The target was a flavodoxin reductase (ferredoxin-NADPH reductase) of family 1 from Pseudomonadota, possibly a single domain of it.

Target sequence: MITEPDGTFITARQFPQMVRFTPSPLHDGLHLTAPDGSSSLVRFTDFTPQDAPTEVWGNHFTARVAPTVINQWLSGFFSRDVQLRWVGRS

Starting nanobody, numbered sequentially along the chain: QVQLQESGGGLVQAGGSLRLSCAASGRNFIITSAAWFRQTPGKEREFVAAIDLIFGEPLYADSVKGRLTISRGNAKNTVSLQMNVLKPDDTAVYYCAADVRSGSHAERYWGQGTQVTVSS

Here is the predicted structure of the unmutated complex.
Amino acid sequence: MITEPDGTFITARQFPQMVRFTPSPLHDGLHLTAPDGSSSLVRFTDFTPQDAPTEVWGNHFTARVAPTVINQWLSGFFSRDVQLRWVGRS
Amino acid sequence: QVQLQESGGGLVQAGGSLRLSCAASGRNFIITSAAWFRQTPGKEREFVAAIDLIFGEPLYADSVKGRLTISRGNAKNTVSLQMNVLKPDDTAVYYCAADVRSGSHAERYWGQGTQVTVSS
């Protein structure tokens, strides 16, 4: 999922560019293709070990944050600070 | 304008299964995320599950993990909630909600609800 730095869930209604990303799940991570055709690979082990407070649909979770390089790459497309986050296992 | 309609509710014995469906209707829209909530009389509406339909990541309340599965439905503009190993405590009205984008316009819509009753 994509969030603001404070952990608030971002939807494509706020950021239309989000619908132009192509996520491809892998057994050990996620492959993302951006609207310009550039891509990034992030593995589940590359996410931060510390959980961050995350809010989705008014409900509170903890989630891990992607590496800074991934978040900077995403933020360029949204023209603001965003983070890729992953809740992971149940 | 977009309307959400839940279906698939009903009476089921404990340990049984139901599949709920939420169908969106309207013109020129995309569903970007969806959620299921449930409510019993006299209680606050409870979060059940959500899905990010762009990235496909599902999220669940702790009380339903491993038993309920939210997914994109088989029909266009449909979200499903597969409910397995149902318990009497799962008896509630189930509401779907969706974030919808139509052109430059974006809104959150709610369905009318569908009753699920689990008998012992």

All structures and binding outcomes here were predicted by a model, and none was measured in an experiment.

The first candidate combined Ala35→Phe + Ile54→Phe + Leu59→Ile and was predicted to bind far worse than the starting design, which remained the template, or best design so far. In the template, CDR1's Ala35 lay against target Trp57, while in CDR2 Ile54 met target Met18 and Val19, and Leu59 met target Met1, Val56, Phe61 and Val87. The swaps kept these positions hydrophobic but changed their size or branching. The model could not place the candidate reliably, so crowding was only a possible explanation.

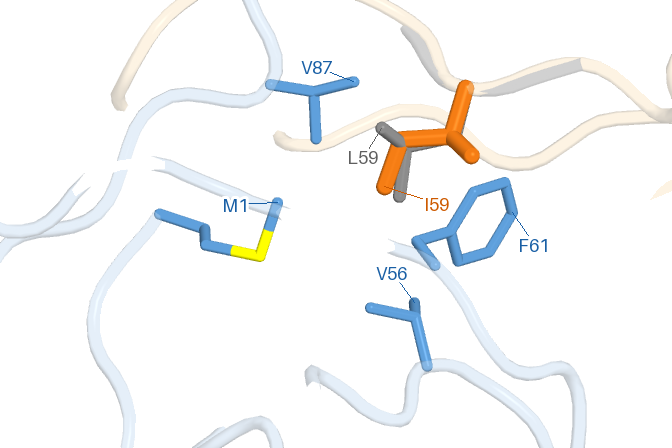
Leu59→Ile overlaid on the template's pose near target Met1, Val56, Phe61 and Val87, with the old side chain gray, the new one orange and target residues blue. Here and below, any dashes link polar atoms that lie close in one sampled model; the discussion ignores those that don't recur across predictions.

With Ser33→Ile + Ala50→Lys + Glu57→Leu, predicted affinity fell steeply. CDR1's Ser33 had rested on target Phe9 and CDR2's Ala50 on target Trp57. Glu57, also in CDR2, had touched target Trp86 and hydrogen-bonded to the backbone of target Met1 and Val87. A leucine side chain cannot form such bonds, and lysine may have been costly to bury, but no dependable pose emerged to test either idea.

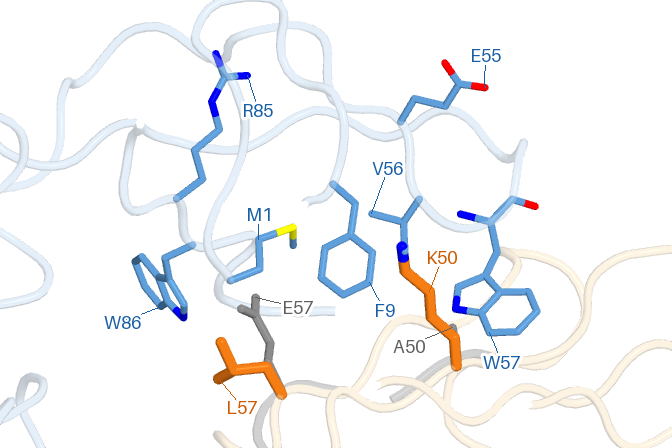
Glu57→Leu and Ala50→Lys overlaid on the template's pose, with target Met1, Phe9, Trp57 and Trp86.

Phe55→Tyr + Arg101→His made the nanobody less likely to bind, by the model. Phe55 in CDR2 had sat among target Ile2, Pro23 and Leu32, a nonpolar setting that might not suit a hydroxyl group. Arg101 in CDR3 had lain on target Pro16 and bonded to the backbone of target Arg13. The new binding arrangement was uncertain, and either swap could have been responsible.

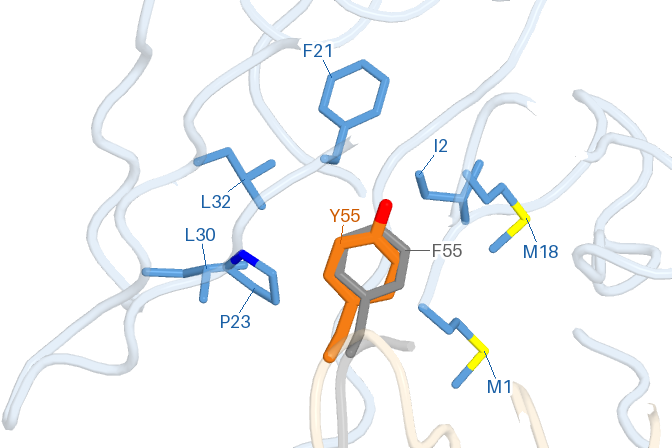
Phe55→Tyr with target Ile2, Met18, Pro23 and Leu32.

The candidate carrying Ser33→Met + Ala97→Phe was predicted to bind much worse. Both swaps enlarged small residues facing aromatic rings: Ser33 beside target Phe9, and CDR3's Ala97 beside target Trp57. There may have been too little room for the pair, although the model gave no trustworthy complex.

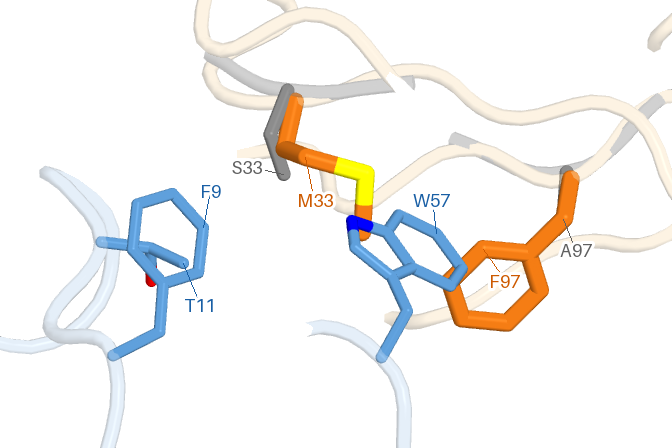
Ser33→Met and Ala97→Phe overlaid on the template's pose near target Phe9, Thr11 and Trp57.

Predicted affinity fell with Glu57→Lys + Leu59→Gly. Lysine reversed the charge of a residue that had bonded to the target's backbone, and glycine removed the side chain that had packed against target Met1, Val56, Phe61 and Val87. Either could plausibly have loosened CDR2, but the pose was too uncertain to tell.

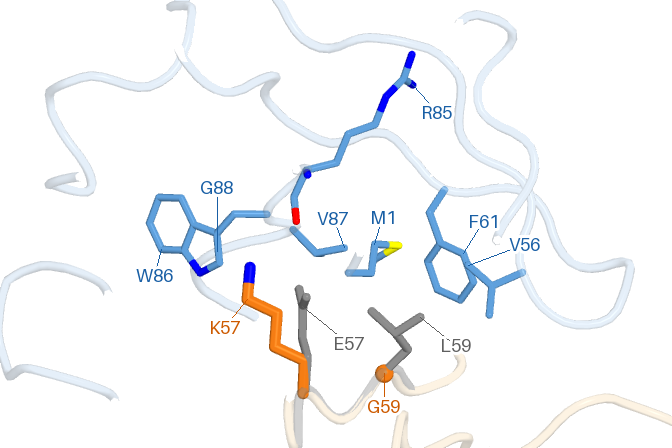
Glu57→Lys and Leu59→Gly overlaid on the template's pose, with target Met1, Val56, Phe61, Trp86 and Val87.

Glu57→His + Ala97→Met + Arg101→Val left predicted affinity about level, and the template was kept. Binder His57 hydrogen-bonded to target Trp86 in place of glutamate's backbone bonds, and Met97 still touched target Trp57. Val101 gave up the bond to target Arg13 but packed on target Pro16 and Val19. Elsewhere, binder Phe55 gained target Phe21 and Phe78 while losing Pro23, and framework Phe37 left target Trp57. Gains and losses seemed to cancel.

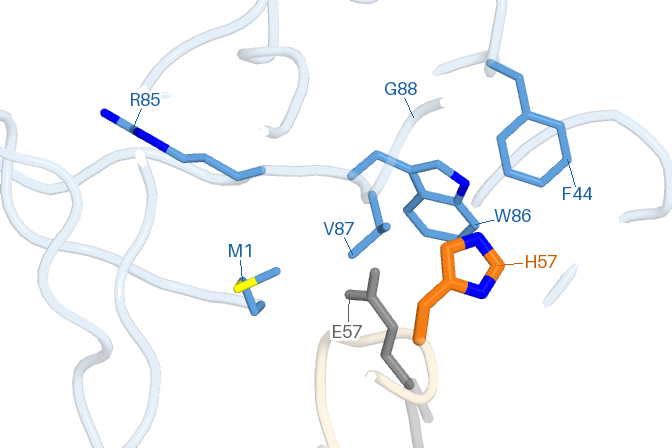
Glu57→His with target Met1, Arg85, Trp86 and Val87.

Phe29→Ile + Ser33→Asp, both in CDR1, made the candidate far more likely to bind, by the model, and it became the template. Position 29 had no consistent target contact before or after. Asp33 kept serine's contact with target Phe9, reached Thr11 and hydrogen-bonded to target Trp57, whose indole NH is a natural partner for a carboxylate. Binder Asp99 also formed a salt bridge with target Arg13, while it and Ala50 eased away from target Trp57. The new polar links probably helped, though an indirect effect of Ile29 on the loop could not be excluded.

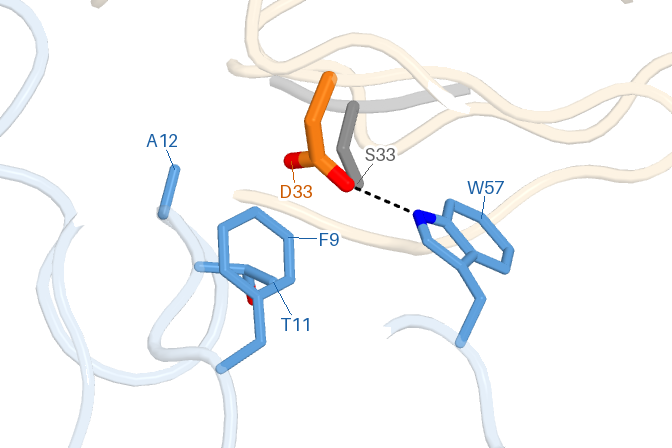
Ser33→Asp with target Phe9, Thr11, Ala12 and Trp57.

Asp33→Tyr + Ala35→Pro sent predicted affinity sharply down. Tyrosine replaced the compact carboxylate that had bonded to target Trp57. Proline, facing the same tryptophan, removed a backbone NH and could have distorted the nanobody's strand. Both explanations remained conjectures, as the model found no convincing pose.

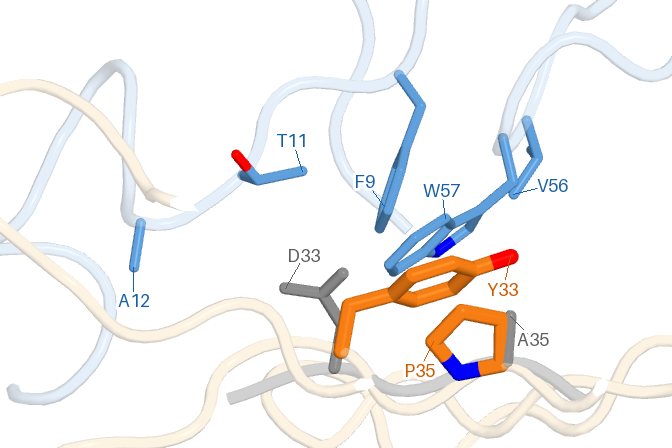
Asp33→Tyr and Ala35→Pro overlaid on the template's pose near target Phe9, Thr11 and Trp57.

A candidate with Asp52→Asn + Ala106→Val was predicted to bind far worse. In CDR2, Asp52 had packed on target Phe9, whereas Asn52 only grazed Phe9 and Met18. In CDR3, Val106 touched target Ala12 and Arg13 just as alanine had. Binder Asp33, though unchanged, lost its hydrogen bond to target Trp57, suggesting that the swaps had disturbed the neighbouring fit.

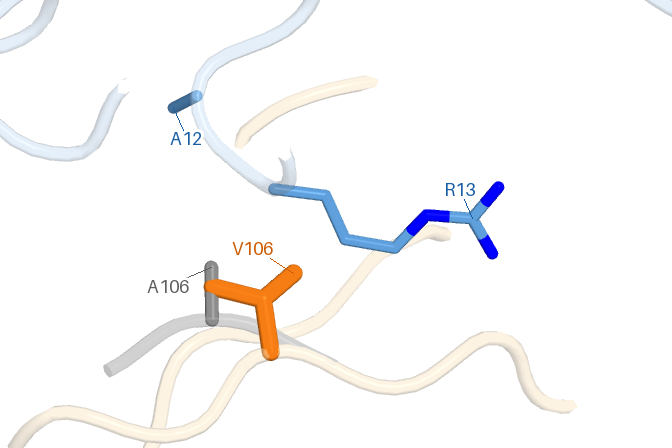
Ala106→Val with target Ala12 and Arg13.

By the model, Glu57→Lys + Asp99→Asn was much less likely to bind. These swaps removed the acids that had bonded to the target's backbone from CDR2 and paired with target Arg13 from CDR3. Neutral asparagine cannot form a salt bridge, which offered one explanation, but the candidate could not be positioned with confidence.

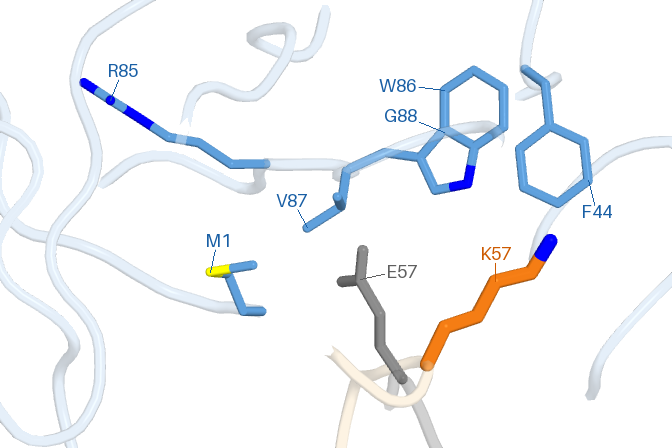
Glu57→Lys with target Met1, Arg85, Trp86 and Val87.

Ala50→Leu + Asp52→Asn brought a large fall in predicted affinity. Leu50 packed on target Val56 and Trp57, which alanine had only brushed. Asn52, however, again sat loosely by target Phe9, and binder Asp33 lost both target Thr11 and its bond to Trp57. That bond had now vanished in both Asn52 candidates, casting suspicion on the shared swap without isolating it.

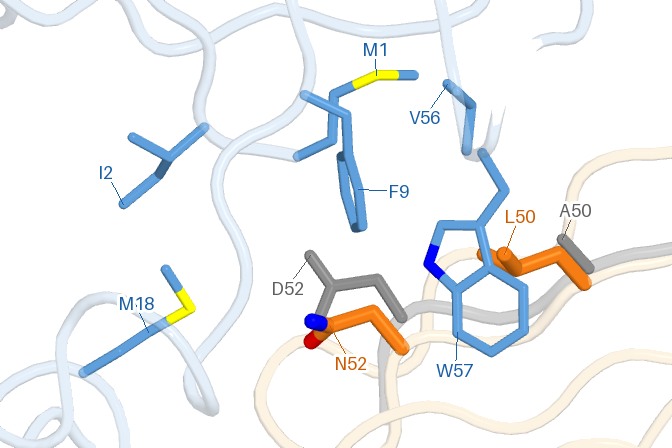
Ala50→Leu and Asp52→Asn with target Phe9, Met18, Val56 and Trp57.

Predicted affinity rose with Glu57→Gln + Arg101→Leu, and both swaps entered the template. Binder Gln57 stayed against target Trp86 and Val87 without glutamate's backbone bonds. Arg101, which by then had been bonding to the backbone of target Pro16, gave way to a leucine resting on target Val19. Binder Phe47 gained target Trp57, and Phe55 gained Met18. The model thus preferred a design with fewer hydrogen bonds, perhaps because uncharged side chains cost less to strip of water on these largely nonpolar surfaces.

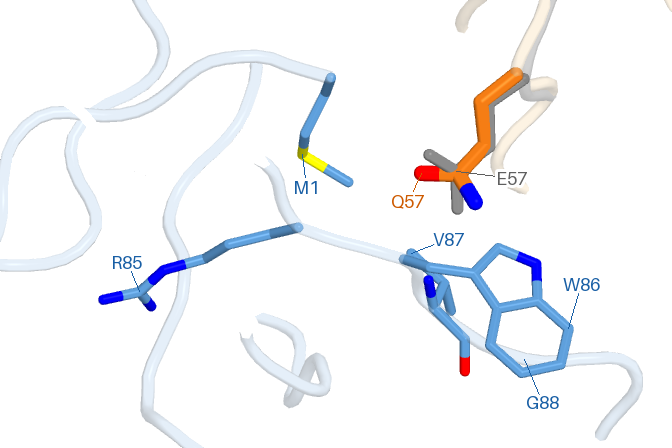
Glu57→Gln with target Met1, Trp86 and Val87.

The pair Asp52→Ala + Arg108→Phe was predicted to bind much worse. Ala52 still touched target Phe9. In CDR3, Phe108 kept arginine's contacts with target Arg13 and Trp57 while removing a positive charge close to Arg13, seemingly a helpful change. Yet binder Asp33 lost target Thr11 and its bond to Trp57, and Phe37 also left that tryptophan. The recurring loss of this bond suggested that Asp52 helped hold the local geometry.

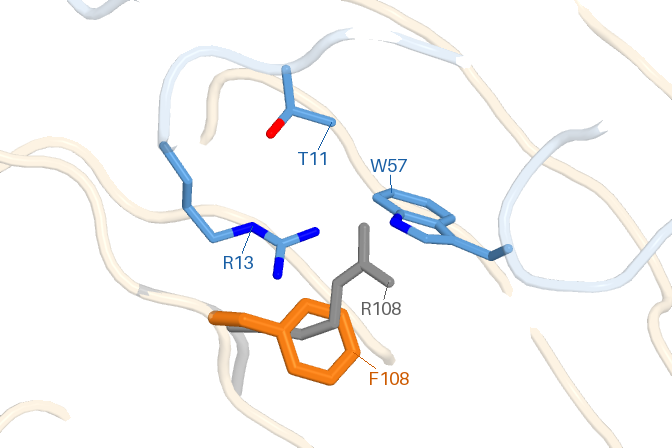
Arg108→Phe with target Thr11, Arg13 and Trp57.

With the CDR3 swaps Ala97→Phe + Leu101→Pro + Glu107→Asn, the nanobody was far less likely to bind, by the model. Phe97 touched target Trp57, as alanine had, but binder Phe37 and Phe47 lost that residue and Asp33 no longer bonded to it. The added ring may have displaced its neighbours. Pro101 also made only faint contact with target Val19, and Asn107 lost glutamate's marginal contact with target Arg13.

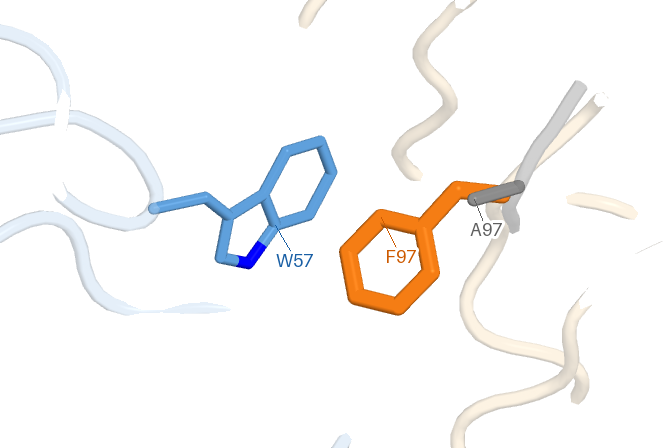
Ala97→Phe with target Trp57.

Gly56→Asn + Ala106→Gly + Glu107→Gly was predicted to bind better and became the template. Binder position 56, in CDR2, made no lasting contact in either form. Gly106 gave up alanine's packing on target Ala12 and Arg13, and both glycines merely skimmed Arg13. Elsewhere, binder Asp52 and Phe55 gained target Met1, and Phe55 exchanged Met18 for Pro23, while Asp33 lost target Thr11 and Phe47 lost Trp57. The swapped residues' own contacts did not explain the gain, which may have come from the loops settling differently.

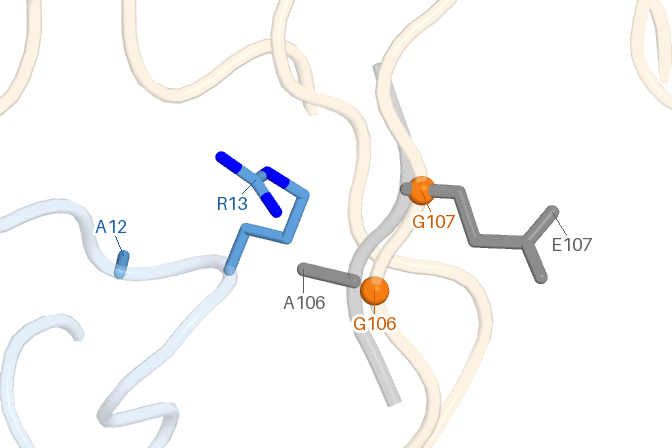
Ala106→Gly and Glu107→Gly with target Ala12 and Arg13.

Ala35→Val + Ala50→Trp was predicted to bind about as well as the template and was not carried forward. Val35 kept the contact with target Trp57, and Trp50 reached target Met1, Phe9 and Val56. Meanwhile, binder Asp52 lost Phe9 and Leu59 lost Val56 and Val87. The large ring fitted, but it appeared mostly to take over surface that its neighbours had already covered.

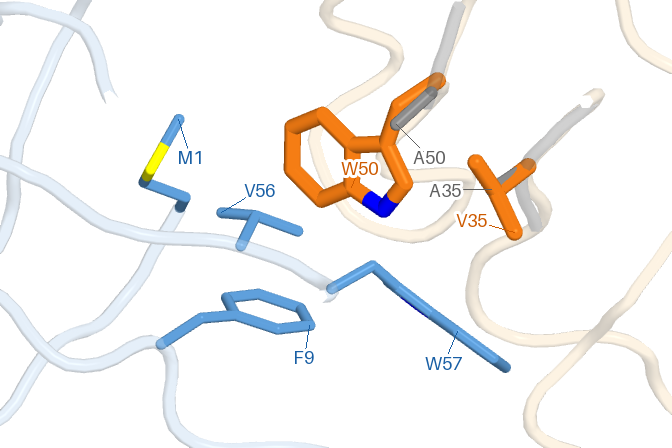
Ala50→Trp and Ala35→Val with target Met1, Phe9, Val56 and Trp57.

Predicted affinity dropped a long way with Ile54→Trp + Asp99→Gln. Where isoleucine had touched only target Met18, Trp54 added Val19 and Pro23 and bonded to the backbone of target Met18 and Phe21. Gln99 kept target Thr11 but lost the salt bridge to Arg13, and binder Arg108 also parted from Arg13. The lost charge pair may have outweighed the extra contacts, although the tryptophan could have carried its own cost.

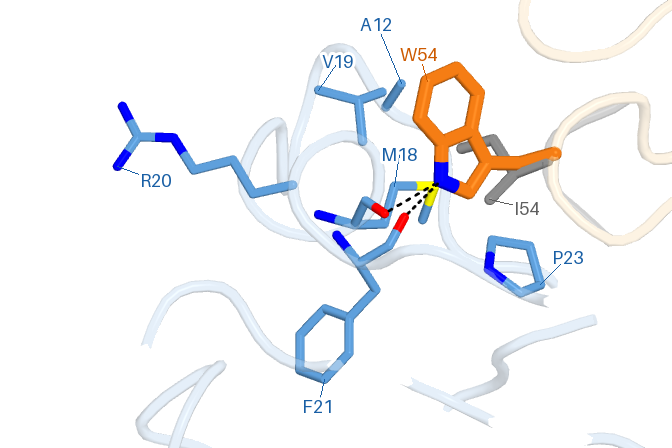
Ile54→Trp with target Met18, Val19, Phe21 and Pro23.

The model rated Gln57→Tyr + Leu101→Val much less likely to bind. In this template, binder Gln57 had packed on target Trp86 and Val87 and bonded to Val87's backbone, whereas Tyr57 touched only Met1 and Trp86. The shorter Val101 kept target Pro16 and Val19 but lost Ala12, and binder Asp99 lost its salt bridge to target Arg13. Valine had been tolerated in an earlier candidate, but one without that bridge, so neither swap could be blamed alone.

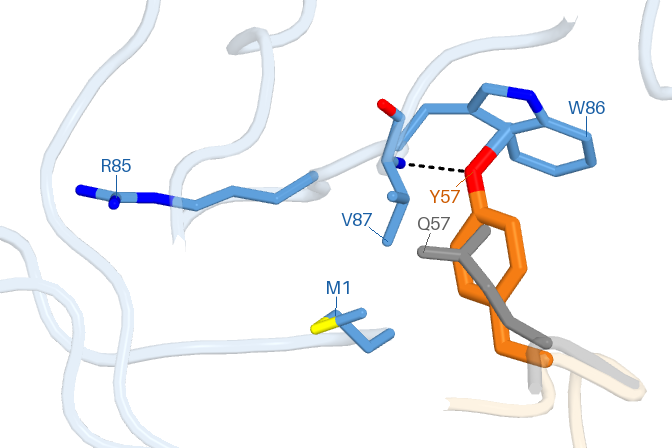
Gln57→Tyr with target Met1, Arg85, Trp86 and Val87.

The best design overall carried Phe29→Ile + Ser33→Asp + Gly56→Asn + Glu57→Gln + Arg101→Leu + Ala106→Gly + Glu107→Gly. It was predicted to bind far better than the starting nanobody, and its interface was modelled with confidence.

Final sequence: QVQLQESGGGLVQAGGSLRLSCAASGRNIIITDAAWFRQTPGKEREFVAAIDLIFNQPLYADSVKGRLTISRGNAKNTVSLQMNVLKPDDTAVYYCAADVLSGSHGGRYWGQGTQVTVSS

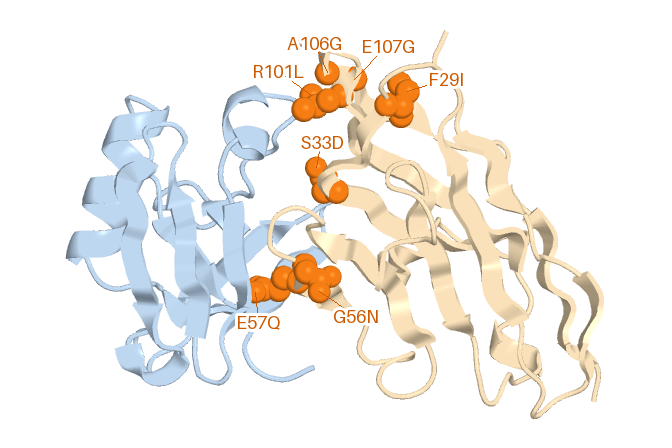
The whole final complex, with the target pale blue, the binder pale orange and the side chains that differ from the start as orange spheres.

Taken together, the predictions favored a largely hydrophobic interface secured by well-placed acids, though swaps always came in groups and each preference was an inference. Target Trp57 was the centrepiece, surrounded by binder Ala35, Phe37, Ala97 and Arg108 and hydrogen-bonded by Asp33. Aspartate was also favored at binder position 99, to pair with target Arg13, and at 52, beside target Met1 and Phe9, where every replacement coincided with loss of the Asp33 bond.

The nonpolar surfaces were best matched by binder Ile54 on target Met18, Phe55 among target Met1, Ile2, Pro23, Leu30, Leu32 and Leu84, Leu59 on target Met1, Val56, Phe61 and Val87, and Leu101 on target Ala12, Pro16 and Val19. The model favored neutral, polar glutamine at binder position 57, beside target Trp86 and Val87, and glycines at 106 and 107.

The predictions argued against replacing any of those aspartates, placing bulky residues at binder position 33, using phenylalanine at 35 or 97, putting lysine at 57, or introducing proline at 35 or 101. Added bulk, as at binder positions 50 and 54, made new contacts without raising predicted affinity, and every candidate seen to lose the hydrogen bond to target Trp57 or the salt bridge to target Arg13 was predicted to bind far worse.